Student: How does a binder cover a patch of leucines on neighbouring helices while also satisfying the polar and charged side chains around it? The target is Major surface protein 3 from Burkholderiaceae, and the binder is an 87-residue helical minibinder.

Target sequence: MTSDDTQKQDAQKPGAGSSQPDLESLNAALSHVDEGVKSGKIAAGAAKGLVFSLVETLGALVGDPDLPQHARSGYEGLLEAARELRAKLEH

Starting design: SPEGDRILVSVFVKFLEILEARVEKRKGLYEGGKISREDFKSLLRIVRKNLAHLAAFKNKHPEIFSAEVKARLERLMREVEEALAAA

The two are predicted to dock like this:
Amino acid sequence: MTSDDTQKQDAQKPGAGSSQPDLESLNAALSHVDEGVKSGKIAAGAAKGLVFSLVETLGALVGDPDLPQHARSGYEGLLEAARELRAKLEH
Amino acid sequence: SPEGDRILVSVFVKFLEILEARVEKRKGLYEGGKISREDFKSLLRIVRKNLAHLAAFKNKHPEIFSAEVKARLERLMREVEEALAAA
């Protein structure tokens, strides 16, 4: 597993100095949580607890006036995905 | 499953990174006089609440986390408490 070519395909923002998190990676991870619960690889209770924290955190971030405008739609998309996953886990 | 554990830890760590970034940014603004003490404390209380959720999750599933991730969480928790006390 090399560190260069295997990950360049997404053209992610490299601005780690001001700590812009990798929102695309987190969004993909939410989809994997959903599939893991459906397949039994992830306990639903564990997923529920973590997704609750996601929704709380993302809600606070979307409401933060300091959030860069170009990142806002990414956080809003993550919030919607997390809310949908939470609803699925409650059933 | 070990695959499921890695997914959960990945989400956990990315959350921790988001919270770290927000704290660092707001601390800089507060120390530079750009936001009020009340605004800074409001953010810190939100982060503390979210860190408590991460800590509770870690305490329920301690076996999936490395010592490094546990220490990283504890470091940010201490930083937030110290900043709340100082502001």

Tutor: We can compare each variant with the incumbent, the best design so far. Every structure and every effect on binding here is computed, not measured.

Student: Binder Leu8, in helix 1, rests against the target's Ile42 and Leu50. What does Leu8Pro do?

Tutor: Predicted affinity decreases. Proline keeps only the Ile42 contact, the binder shifts, and its hydrogen bonds and salt bridge to target Lys41 disappear. Proline probably distorts the helix as well as covering less surface.

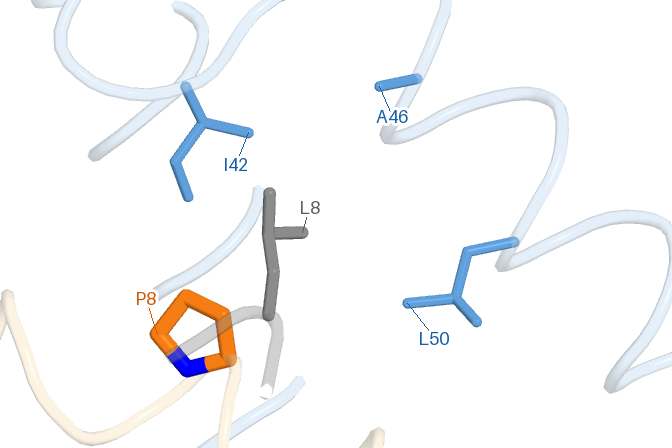
Leu8Pro, with the old side chain gray, the new one orange, and target Ile42, Ala46 and Leu50 blue. Dashes in these pictures mark polar contacts in a single prediction; the text counts only contacts that most of the models share.

Student: And Phe57Asn? That helix 2 ring covers target Ala46 and Leu50.

Tutor: It ranks lower, and the binder can no longer be placed reliably. A small polar amide is presumably a poor cover for this hydrophobic spot.

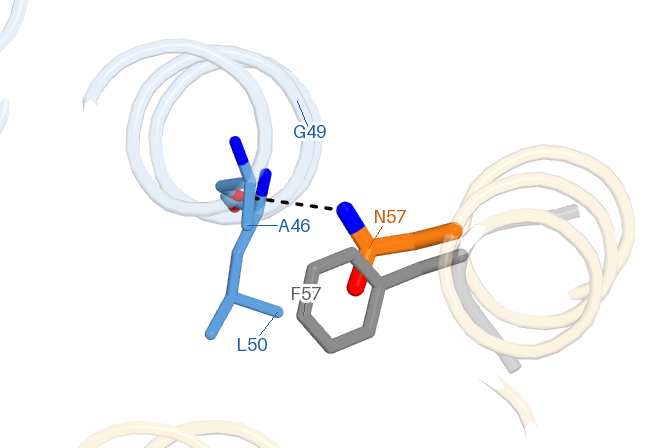
Phe57Asn beside target Ala46, Gly49 and Leu50.

Student: Binder Glu3 forms a salt bridge with target Lys41. How does Glu3Ile fare?

Tutor: The modelled interface deteriorates. Isoleucine finds no lasting partner, and binder His53 loses target Phe52. The charge pair seems useful here.

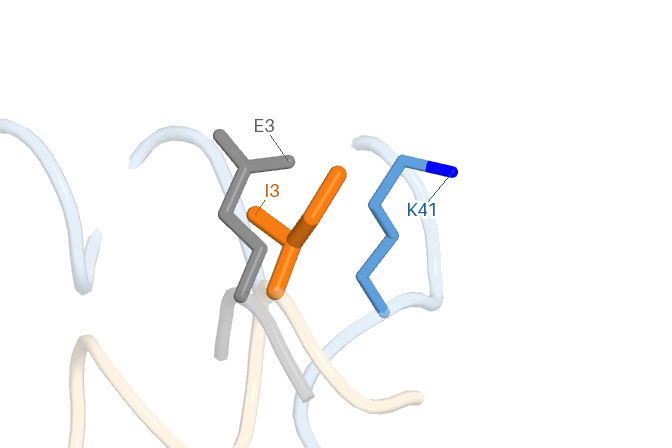
Glu3Ile beside target Lys41.

Student: Take Gly4Phe, Ile18Met and Ala21Leu together, all in helix 1. Gly4 grazes target Lys41 and Ile42, Ile18 meets target Leu61, and Ala21 has no consistent contact.

Tutor: Predicted affinity is far lower, with no dependable binding arrangement. Added bulk may crowd the interface, but no single change can be blamed.

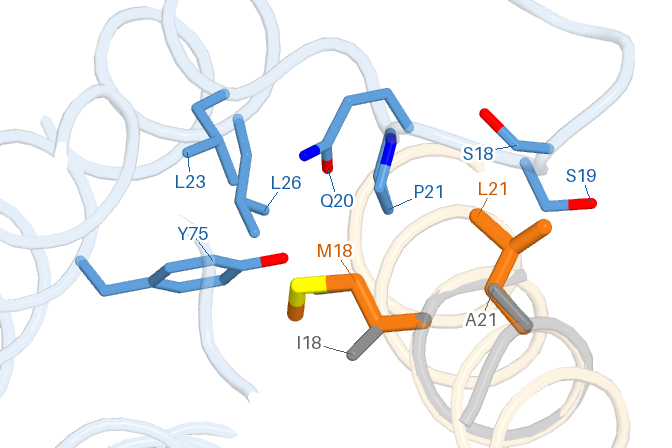
Ile18Met and Ala21Leu laid onto the earlier design's pose, near target Pro21, Leu23, Leu26 and Tyr75.

Student: Further along helix 1, Lys25 holds on to nothing in the target. What about Lys25Arg?

Tutor: It ranks higher and becomes the incumbent. Arginine hydrogen-bonds to the backbone of target Asp66 and lies against target Pro68, although binder His53 loses target Phe52. Its broad guanidinium group probably engages this loop more readily than lysine's amine.

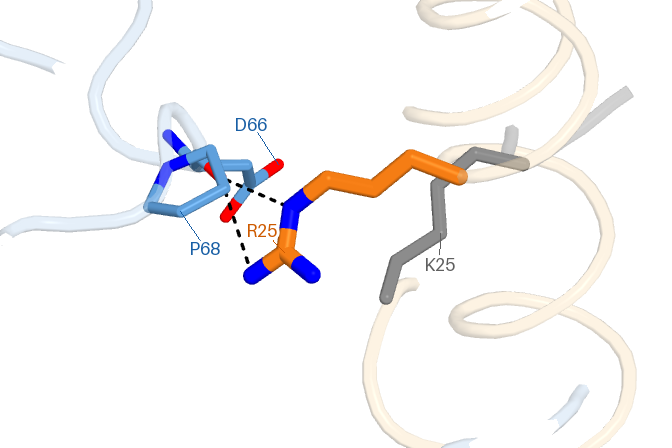
Lys25Arg beside target Asp66 and Pro68.

Student: In the middle of that helix, Phe15 now touches target Ser53, Leu54 and Thr57. What happens with Phe15Ile?

Tutor: Predicted affinity increases greatly, and the change is carried forward. Isoleucine keeps those contacts and adds target Leu50. Binder Phe12 also gains Leu50, while binder Ile18 and Leu19 reach Thr57, though Ile18 leaves target Tyr75. The smaller side chain likely lets the helix settle more snugly.

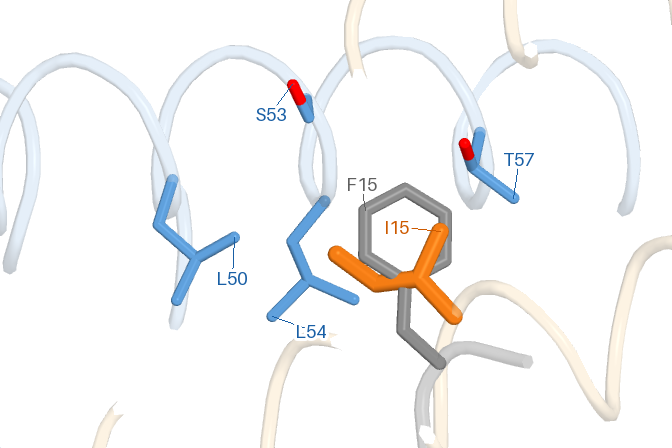
Phe15Ile among target Leu50, Ser53, Leu54 and Thr57.

Student: So binder Ile18 sits against target Thr57. How does Ile18Thr compare?

Tutor: It ranks lower. Threonine still touches Thr57, so the contacts don't explain the drop. It may simply bury less hydrophobic surface.

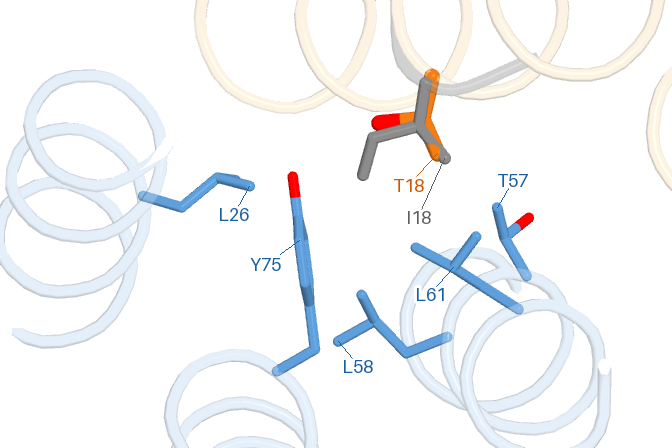
Ile18Thr near target Leu26, Thr57, Leu58, Leu61 and Tyr75.

Student: Consider Arg26Leu, Asp39Arg and Leu43Arg. Binder Arg26 pairs with target Asp64 and Asp66, while the other two, in helix 2, have no steady partners.

Tutor: Predicted affinity is about the same, so the incumbent stays. Leu26 only brushes Asp64, but Arg39 forms a salt bridge with Asp66, and Arg43 with Asp64. The new pairs may offset the lost ones.

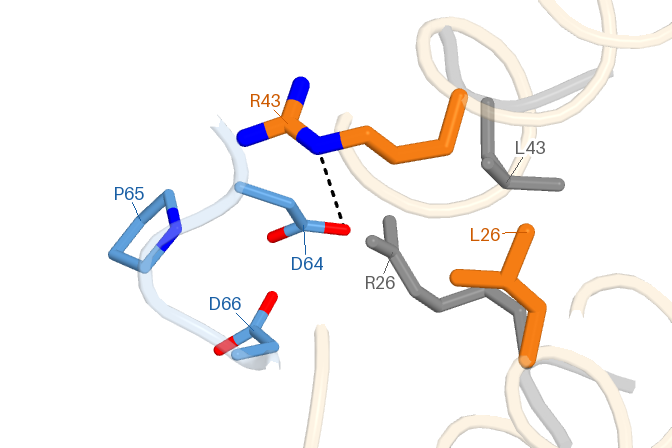
Arg26Leu and Leu43Arg beside target Asp64, Pro65 and Asp66.

Student: What of Ser1Gln, Arg22Lys and His61Ile? Ser1 hydrogen-bonds to the backbone of target Lys41, Arg22 touches target Leu61 and pairs with Asp64, and His61, in a binder loop, skims target Ala46.

Tutor: The modelled interface deteriorates. Gln1 touches Lys41 without the hydrogen bonds, Lys22 trades the salt bridge for a hydrogen bond to target Ala60's backbone, and Ile61 has no stable contact. Lost polar interactions could be responsible, but the three effects can't be separated.

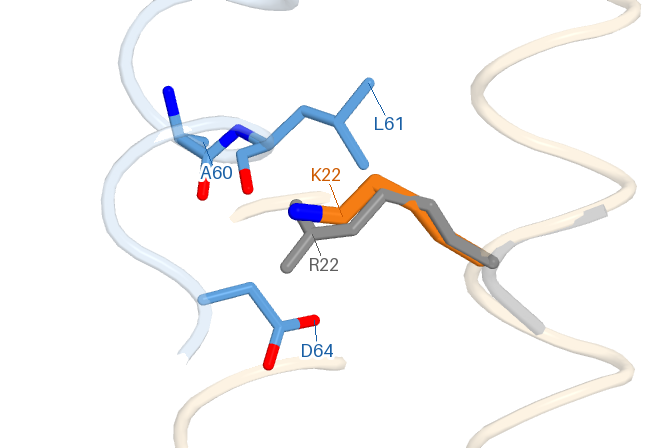
Arg22Lys near target Ala60, Leu61 and Asp64.

Student: Binder Ile7 nestles against target His32, Val33 and Ile42. Does Ile7Val matter?

Tutor: The ranking hardly moves, and Ile7 stays. Valine reaches the same three residues, which suggests that one carbon fewer is tolerable, although a few contacts elsewhere drop away.

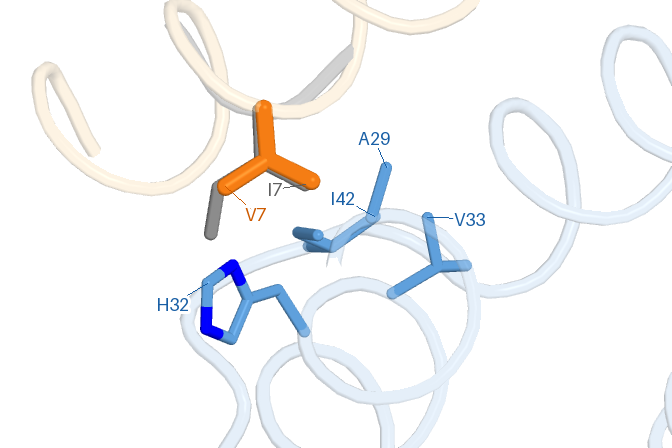
Ile7Val among target Ala29, His32, Val33 and Ile42.

Student: In helix 2, His53 currently lies against target Phe52 and Glu56. What does His53Phe give?

Tutor: Much the same predicted affinity, so it isn't kept. Phenylalanine has the same neighbours, and either ring appears to serve. Elsewhere, binder Lys14 gains a salt bridge to target Asp22, while binder Ile15 loses target Leu50.

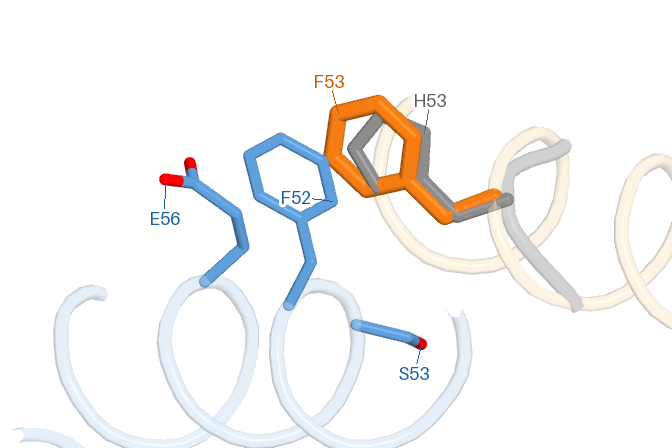
His53Phe beside target Phe52, Ser53 and Glu56.

Student: Its neighbour, the binder's Leu54, only grazes target Leu50 and Ser53. And Leu54Thr?

Tutor: It ranks about level, and the incumbent remains. Threonine hydrogen-bonds to Ser53, but that may only repay the cost of taking both hydroxyls away from water.

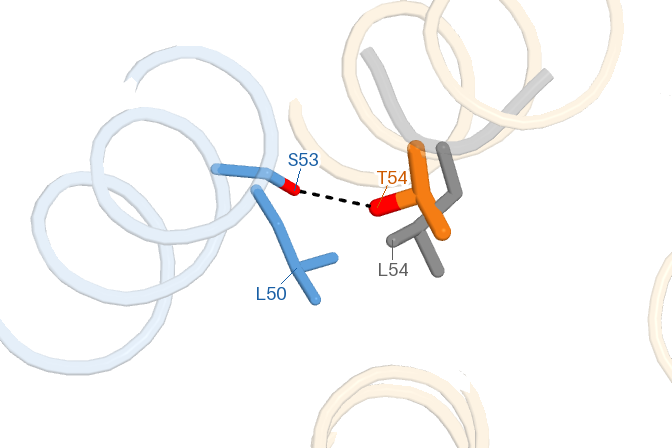
Binder Leu54Thr beside target Leu50 and Ser53.

Student: Binder Ile15 contacts target Leu50, Ser53, Leu54 and Thr57. What follows from Ile15Gln?

Tutor: Predicted affinity is essentially unchanged, and Ile15 is retained. Glutamine loses Leu50 but touches the other three, hydrogen-bonding to Ser53, Thr57 and the Leu54 backbone. Those bonds plausibly compensate for its polarity, so fit may matter more here than hydrophobicity.

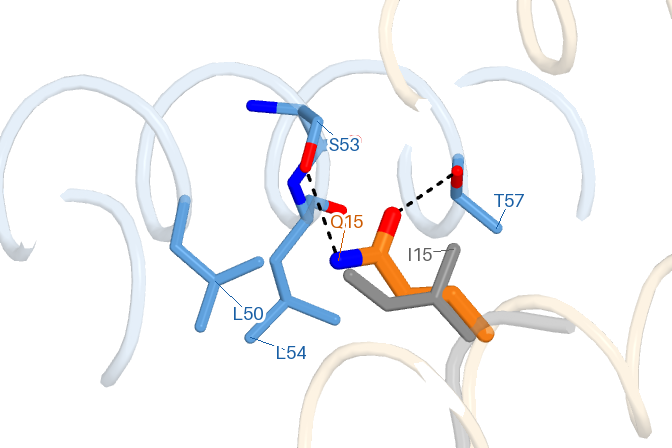
Ile15Gln among target Leu50, Ser53, Leu54 and Thr57.

Student: Now combine Lys14Gly, Arg22Asp and Asp39Arg. Lys14 hydrogen-bonds to target Ser25 and touches Leu26 and Ala29. Arg22 still meets target Leu61 and Asp64, and Asp39 has no regular partner.

Tutor: The modelled interface improves, and all three enter the incumbent. Gly14 merely skims Leu26. Binder Asp22 keeps Leu61 without the salt bridge, while Arg39 pairs with target Asp64 and Asp66. Binder Val11, Glu17 and Ile18 gain target Leu26, the Asp22 backbone and Leu23, respectively, though some other contacts go. Helix 1 may reseat while Arg39 takes over at the acidic loop. No change earns the credit alone, and Asp39Arg also appears in a variant that ranks level.

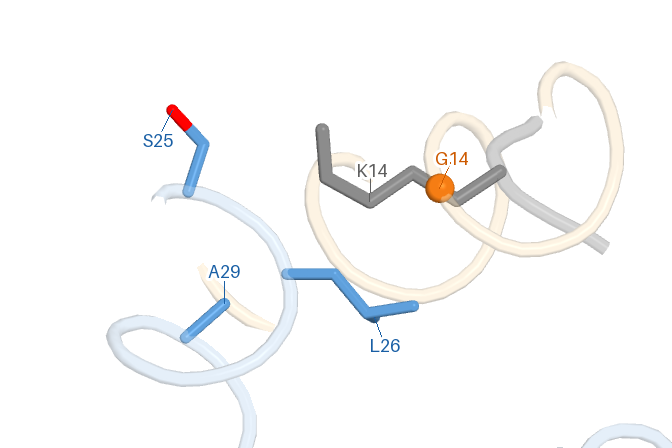
Lys14Gly beside target Ser25, Leu26 and Ala29.

Student: How about Ser1Tyr, Glu20Arg and Glu24Ile? Ser1 still bonds to target Lys41's backbone, Glu20 lacks a steady contact, and Glu24 brushes target Gly17, Ser18 and Ser19.

Tutor: Predicted affinity holds about steady, and none is adopted. Tyr1 lies against target Gly40 and Lys41, perhaps making up for the lost hydrogen bond. Arg20 and Ile24 scarcely reach the target's loop.

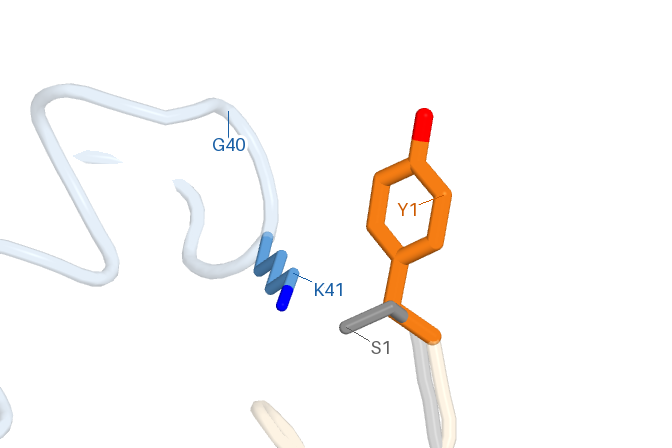
Ser1Tyr beside target Gly40 and Lys41.

Student: And Arg26Leu, Leu43Arg and Lys70Arg? Arg26 pairs with target Asp64, Leu43 just reaches target Asp64 and Asp66, and Lys70, in helix 3, has no lasting target contact.

Tutor: This ranks about the same, leaving the incumbent in place. Leu26 gives up the salt bridge, while Arg43 forms one with Asp64 and bonds to target Ala60's backbone. Arg70 stays unengaged. Binder Asp22 comes near the like-charged Asp64, and binder Arg25 loses target Pro68. Gains and losses apparently cancel.

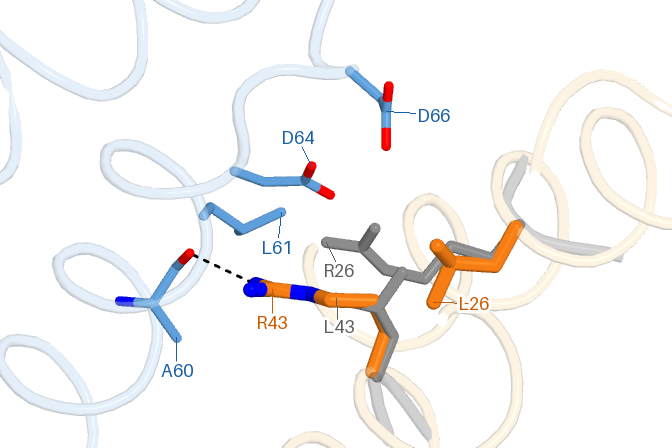
Leu43Arg and Arg26Leu near target Ala60, Leu61, Asp64 and Asp66.

Student: Which design ranks highest overall?

Tutor: The one carrying Lys14Gly, Phe15Ile, Arg22Asp, Lys25Arg and Asp39Arg. Its predicted affinity is far higher than the start's, and its interface is confidently modelled.

Final design: SPEGDRILVSVFVGILEILEADVERRKGLYEGGKISRERFKSLLRIVRKNLAHLAAFKNKHPEIFSAEVKARLERLMREVEEALAAA

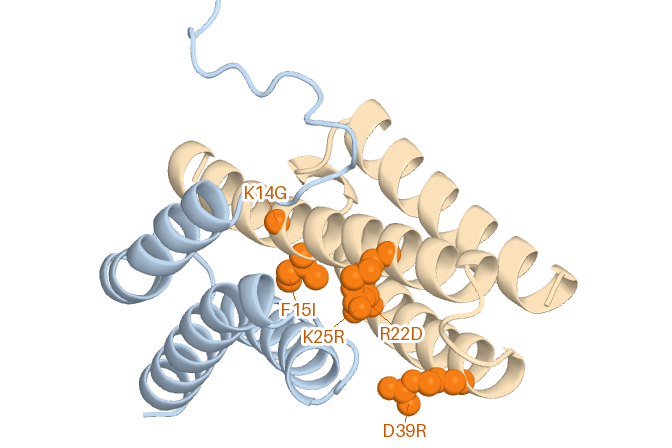
The final complex, with the target pale blue, the binder pale orange and side chains that differ from the start as orange spheres.

Student: What does this target want from a binder, then?

Tutor: The predictions favor a hydrophobic face built from binder Ile7, Leu8, Val11, Phe12, Ile18, Leu19 and Phe57, several of which converge on target Leu50. At binder position 15, isoleucine ranks far above phenylalanine, and a hydrogen-bonding glutamine does about as well as isoleucine. Position 7 tolerates valine, and position 53 takes histidine or phenylalanine.

At the edges, they favor binder Ser1 and Glu3 facing target Lys41, and arginines facing the loop that holds target Asp64 and Asp66. Binder Arg25 helps on its own, while the arginines at 26, 39 or 43 seem partly interchangeable.

They disfavor proline at binder position 8, small polar residues at 18 or 57, and isoleucine in place of the acid at 3. The combined changes at 4, 18 and 21 are also best avoided, as is the set of Ser1Gln, Arg22Lys and His61Ile.